A proline set within a helix marked the site examined here on the target, a bacterial protein of the SatD family. The binder was a nanobody (VHH), with three variable loops, CDR1 to CDR3, on a supporting framework. All structures and binding effects below were predicted by computation, not measured.

Target sequence: MIAVITGDIINSRAEDVSLWMPVLKEELQKIGERPKDWEIYRGDSFQIKTTPALALKTALELKAVIKEFKTLDVRMAIGIGEESYLADKITESNGTAYVNSGECFEELKKQTIAIKTPWEDFNTVLNLLLDVLVLTIDNWTPNYALLIKESLANTTITQKELAQKLDKKQSNISTSLKKAGFDEIIKILDYYNSQTKKLC

Starting nanobody: QWQLVESGGGLVQAGGSLRLSCTASGFTVSNYLTGWYRQTAGNEREWVAFIYTSGATDYADSVKGRFTISRDNAKNTVYLQMNSLKPEDTAVYYCATLIRRSFITPSWGQGTPVTVSS

Predicted starting complex, target first:
Amino acid sequence: MIAVITGDIINSRAEDVSLWMPVLKEELQKIGERPKDWEIYRGDSFQIKTTPALALKTALELKAVIKEFKTLDVRMAIGIGEESYLADKITESNGTAYVNSGECFEELKKQTIAIKTPWEDFNTVLNLLLDVLVLTIDNWTPNYALLIKESLANTTITQKELAQKLDKKQSNISTSLKKAGFDEIIKILDYYNSQTKKLC
Amino acid sequence: QWQLVESGGGLVQAGGSLRLSCTASGFTVSNYLTGWYRQTAGNEREWVAFIYTSGATDYADSVKGRFTISRDNAKNTVYLQMNSLKPEDTAVYYCATLIRRSFITPSWGQGTPVTVSS
Repeated sequence: MIAVITGDIINSRAEDVSLWMPVLKEELQKIGERPKDWEIYRGDSFQIKTTPALALKTALELKAVIKEFKTLDVRMAIGIGEESYLADKITESNGTAYVNSGECFEELKKQTIAIKTPWEDFNTVLNLLLDVLVLTIDNWTPNYALLIKESLANTTITQKELAQKLDKKQSNISTSLKKAGFDEIIKILDYYNSQTKKLC
Repeated sequence: QWQLVESGGGLVQAGGSLRLSCTASGFTVSNYLTGWYRQTAGNEREWVAFIYTSGATDYADSVKGRFTISRDNAKNTVYLQMNSLKPEDTAVYYCATLIRRSFITPSWGQGTPVTVSS
């Protein structure tokens, strides 16, 4: 099974595209190779192929990266399923993972992150958790987003080390991570990883 | 503290070549997304080329095939090799690194002017 993330940049015209586009591409380069594993199209839309195990963390990392821009946000739909045709370009590939991701994306209303998989009980529980989580992460300040991004990228980093890396006071780091919902994110990721390991 | 210094600009005839340099001090340039932008009088600054931390590169359509961005990690320097220059390439060229201390903010150099005569 594979995971496909379909997304677009919310309010993309409110920020200089020459600043946020290379930032988006920098993060996508870490996930895989263009155009096999990801592509950007229509100026502000993207599609990503990854594993089910990495998909939610990847979406949250991208959310944090884009939210470092005060005026921007991103909405993403994760599809899990099969890849029935492997093309040289992700945009020419197909399978139920791509269908699930695309349908989930078109069904987004106010949600900025949602998932669609073959497992409906899992979809129900995880989307309820994500609906609650987005109340926090949609409101990240750029500083909260930066801290979450750095903490997700290196889960063994201490708050002291993070404070030194970012030239900030450690007490501010601890308070900001708590307000940003880092503990809740880790708990949701632990649940997600446990379920996807069983179901895939 | 953290600085970017551009050099290598000048006057050149159409069809000629120039090599711009961007030397970083106070940080390791290969750890950050770095690129070149340019600005003509009365216009907005436009991107020209980027080099990603992975070493991958990207170019604006107007310069693709003529310009090459590269990085020398030992010299902490990013280069822009500009070949087959056209009068339309006349601009002030800026190096920028997207440094993330509090939020994404470009760190700009002072610019190096390039004039391409016909």

Numbering ran sequentially along each chain, not by an antibody scheme. That proline, target P22, lay against binder residues L33, F50 and Y52, while the binder's CDR3 reached across to target E68, F69 and P142. Each step was compared with the reference, the best design up to that point, initially the starting nanobody.

## Step 1: T53Y

The predicted binding change for T53Y, in CDR2, was a large decrease. Binder T53 had rested against target E26, hydrogen-bonding to it through both backbone and side chain. The variant could not be placed reliably on the target. Tyrosine also has a hydroxyl, but probably held it too far out to replace threonine's.

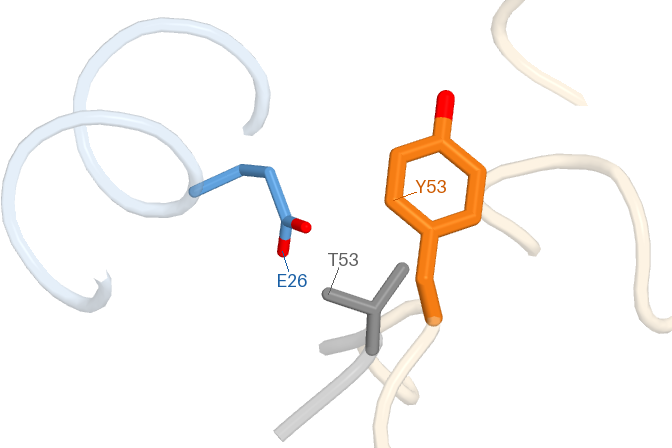
T53Y beside target E26, with the old side chain gray, the new one orange and target residues blue. Only one of the repeated predictions is pictured each time, with dashes for its possible hydrogen bonds; the description keeps to bonds found in a majority of the models.

## Step 2: I104Y

Under I104Y, in CDR3, the predicted affinity hardly moved. Binder I104 had packed against target V23, E68 and F69. Tyrosine kept E68 and F69, so a ring apparently fitted there. Binder R100 lost its salt bridge to target E27, and binder S102 its hydrogen bond to target K168, at no evident net cost. The reference stayed unchanged.

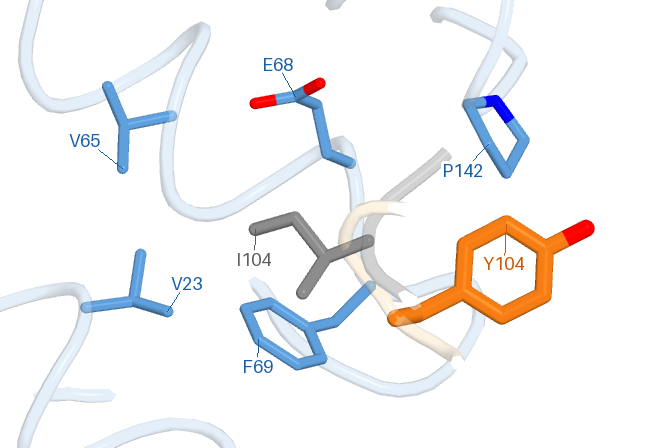
I104Y among target V23, V65, E68, F69 and P142.

## Step 3: F50W and Y52G

With F50W and Y52G made in CDR2, the nanobody was predicted to bind far worse. Both original rings had covered target P22, and binder Y52 had also lain along target K25, E26 and Q29. No dependable complex emerged. Glycine removed a broad packing surface and tryptophan may have crowded the proline, but their effects could not be separated.

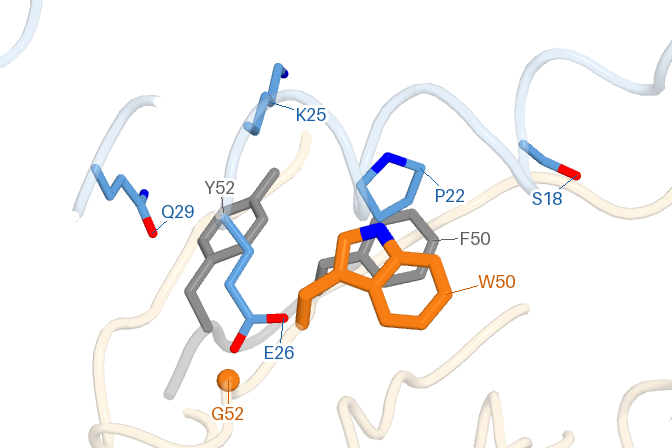
F50W and Y52G with target S18, P22, K25, E26 and Q29.

## Step 4: Y52F

For Y52F, the computed call was no real difference. Phenylalanine kept target K25, E26 and Q29 but lost P22, while binder R100 switched its salt bridge from target E27 to E150. Since the mutation removed only a hydroxyl, the ring seemed the useful part of this tyrosine. The reference kept Y52.

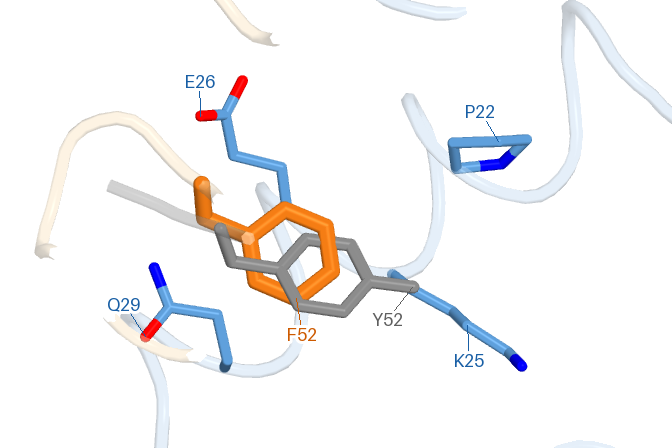
Y52F alongside target P22, K25, E26 and Q29.

## Step 5: L33D and L98K

The modelled change in binding for L33D in CDR1 with L98K in CDR3 was a steep decrease. Binder L33 had sat on target P22 and V23, and binder L98 had grazed target L19 and V23. The variant's position was uncertain. Burying a charge costs it favorable contact with water, so either mutation could have suited this nonpolar patch poorly.

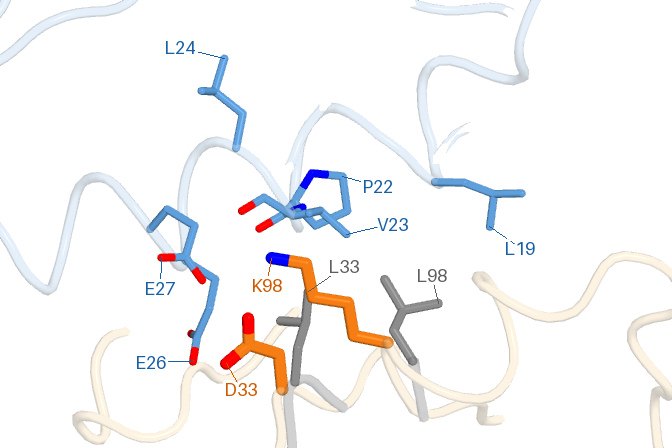
L33D and L98K, laid onto the earlier design's pose, near target L19, P22, V23, E26 and E27.

## Step 6: L98E and R100H

Under L98E and R100H, both in CDR3, the expected affinity moved sharply downward. Binder E98 only brushed target V23, which could not balance its charge. Binder R100 had paired with target E27, though near the positive K149; the shorter, mostly neutral histidine found no lasting partner. The loop also lost target D167, K168 and P142, suggesting a disturbance beyond the mutated positions.

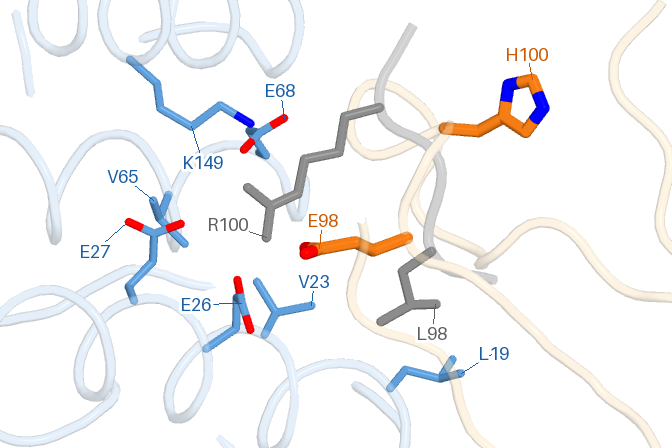
L98E and R100H with target L19, V23, E27, E68 and K149.

## Step 7: Y52D

Once Y52D was made, the nanobody was predicted to bind far worse. The ring that had spanned target P22, K25, E26 and Q29 was gone, and no trustworthy arrangement remained. Aspartate offered little surface and may have repelled target E26. Together with step 4, this pointed to a need for a ring at binder position 52.

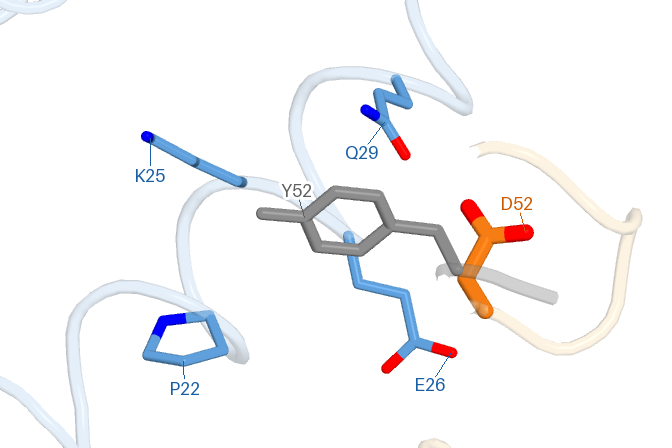
Y52D facing target P22, K25, E26 and Q29.

## Step 8: F50M

The prediction for F50M came out essentially level. Methionine lay against target P22 as phenylalanine had, and binder L33 gained contact with target E26. A flexible nonpolar chain apparently served as well as a ring at this CDR2 position. The reference retained F50.

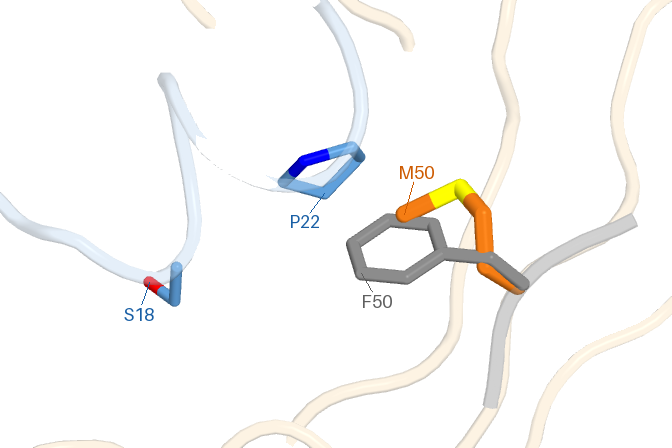
F50M next to target S18 and P22.

## Step 9: L33W and I104M

The computed effect of L33W with I104M was a large decrease in binding. Binder L33 had covered target P22 and V23, and binder I104 had met target V23, E68 and F69. The variant had no convincing placement. Tryptophan may have been too bulky against the helix, although methionine's share was unknown.

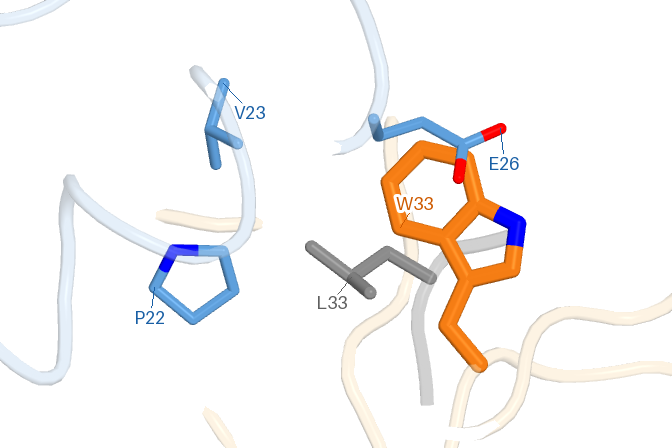
L33W with target P22, V23 and E26.

## Step 10: F103D

Under F103D, in CDR3, the modelled affinity moved downward. Binder F103 had leaned on target P142, whereas aspartate merely skimmed target E68, another acidic residue. The hydrogen bond from binder S102 to target K168 also disappeared. Losing nonpolar cover over this other proline was a plausible cause. The starting nanobody remained the reference.

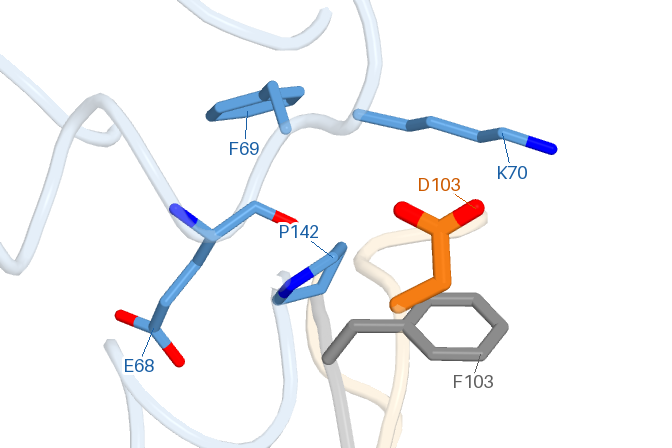
F103D near target E68, F69, K70 and P142.

## Step 11: L98W and S102G

With L98W and S102G made in CDR3, the nanobody was predicted to bind far better. Where leucine had scarcely reached target L19 and V23, tryptophan packed against P22 and V23. Glycine gave up the hydrogen bond to target K168, and binder R100 left both its partner, target E27, and the like-charged K149. The larger ring may have filled a gap, and glycine may have let the loop relax, but neither was tested alone. Both mutations entered the reference.

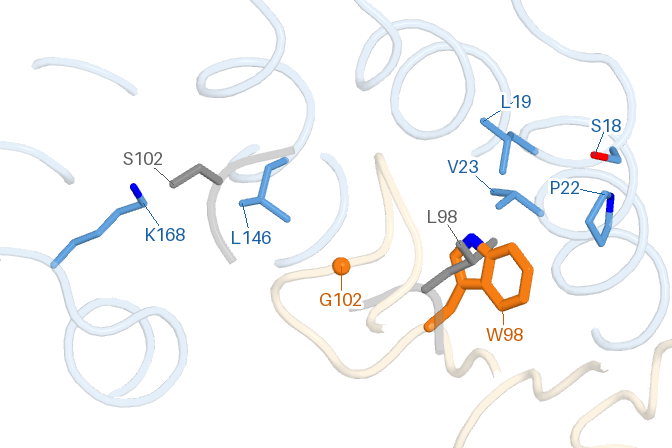
L98W and S102G with target L19, P22, V23, L146 and K168.

## Step 12: D58T and I104L

For D58T with I104L, the computed call was far worse. Binder D58, in CDR2, had formed salt bridges with target K25 and R34; neutral threonine held no stable contact. The nanobody sat differently, with its residue 104 moving from target E68 to Y41, Q47, I90 and T91. Losing the charged anchor may have allowed that shift, though leucine could have contributed. Neither mutation was kept.

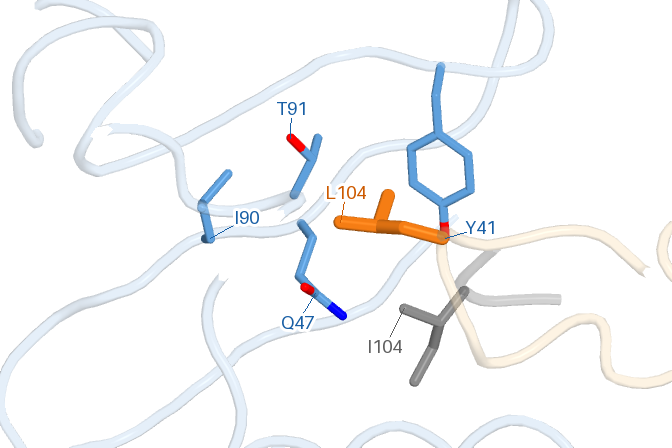
I104L, with the old binder laid onto the new pose, near target Y41, Q47, I90 and T91.

## Step 13: W98L and F103P

The predicted binding change for W98L with F103P was negligible. Binder position 98 traded target P22 and V23 for L19. Proline settled on target P142, whereas the reference's F103 had only grazed target E68. Binder R100 gained a salt bridge, and binder I104 a backbone hydrogen bond, with that glutamate. Either these gains offset the missing tryptophan, or G102 may have supplied much of step 11's benefit. The reference stood.

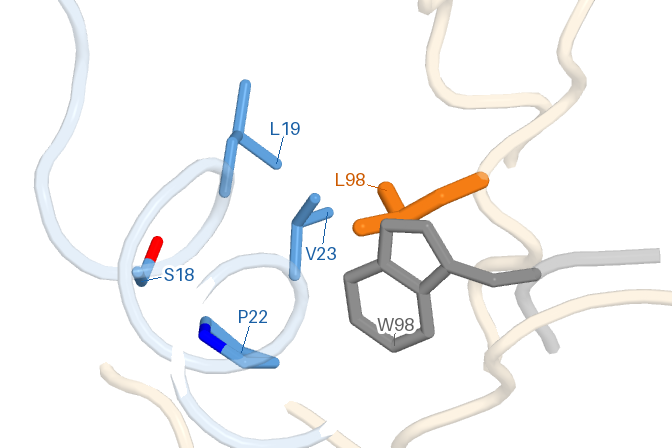
W98L beside target S18, L19, P22 and V23.

## Step 14: F103Y

Under F103Y, the predicted affinity moved upward. Tyrosine packed against target P142, replacing phenylalanine's glancing contact with target E68. Aromatic rings stack well on proline, which probably helped and agreed with step 10. The contacts did not explain the added hydroxyl's role. This variant became the reference.

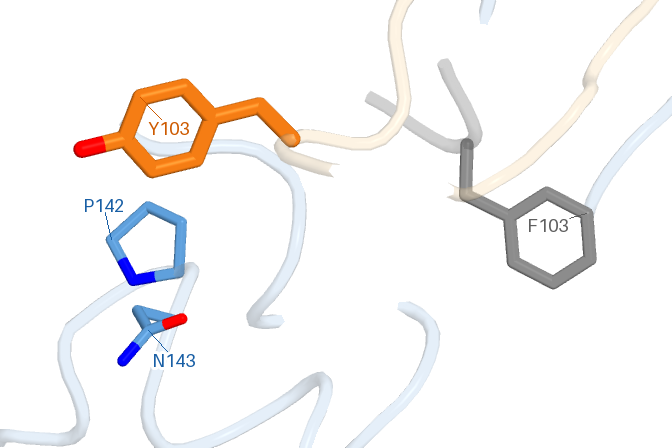
F103Y, with the old binder laid onto the new pose, beside target P142 and N143.

## Step 15: S54T and I104Y

With S54T and I104Y made, the nanobody was expected to bind about equally well. In CDR2, threonine's extra methyl group accompanied closer contact with target Q29. Binder Y104 kept isoleucine's contacts with target V23, E68 and F69 and added a backbone-to-backbone hydrogen bond with E68. These additions brought no clear gain, and neither mutation was carried forward.

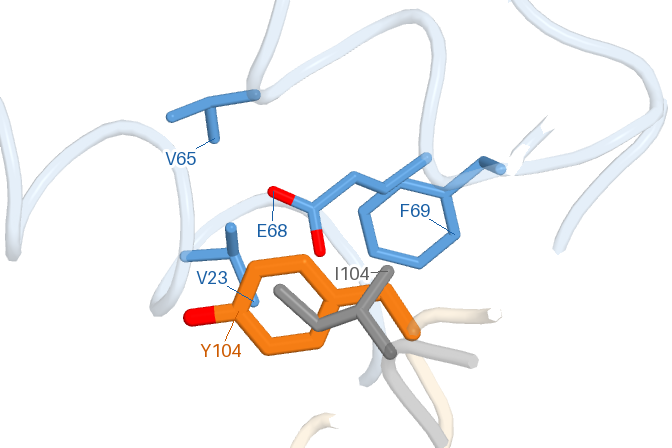
I104Y surrounded by target V23, V65, E68 and F69.

## What the predictions favored

The best design overall came from step 14. It carried L98W, S102G and F103Y and was predicted to bind far better than the start, with a confidently modelled interface.

Final sequence: QWQLVESGGGLVQAGGSLRLSCTASGFTVSNYLTGWYRQTAGNEREWVAFIYTSGATDYADSVKGRFTISRDNAKNTVYLQMNSLKPEDTAVYYCATWIRRGYITPSWGQGTPVTVSS

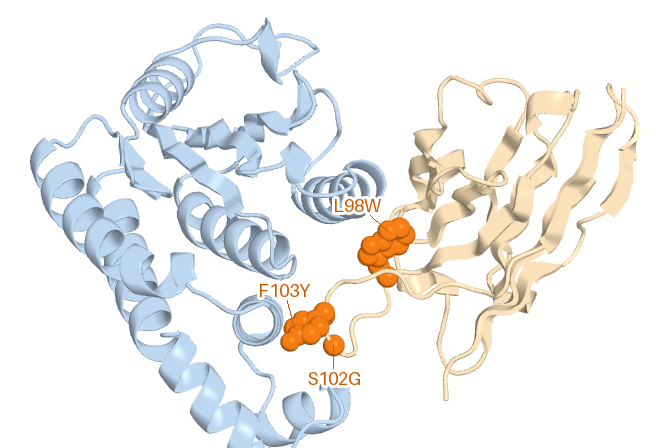
The whole final complex, with the target pale blue, the binder pale orange and side chains differing from the start as orange spheres.

The predictions favored nonpolar cover over target L19, P22 and V23: leucine at binder position 33, phenylalanine or methionine at 50, an aromatic ring at 52, and tryptophan at 98 paired with glycine at 102, though L98 sufficed alongside P103. Binder Y37, W47, P106 and W108, never varied, enclosed target S18 and L19.

Around this core, the favored design matched binder T53 to target E26, binder D58 to target K25 and R34, and binder R100 to target E68 and E150. Tyrosine was preferred at binder position 103, against target P142, while 104 accepted isoleucine or tyrosine.

The predictions disfavored tyrosine at binder position 53 and aspartate at 52 or 103. Less certainly, because the mutations came in pairs, they also argued against charge at 33 or 98, tryptophan at 33 or 50, glycine at 52, and removing the charge at 58 or 100.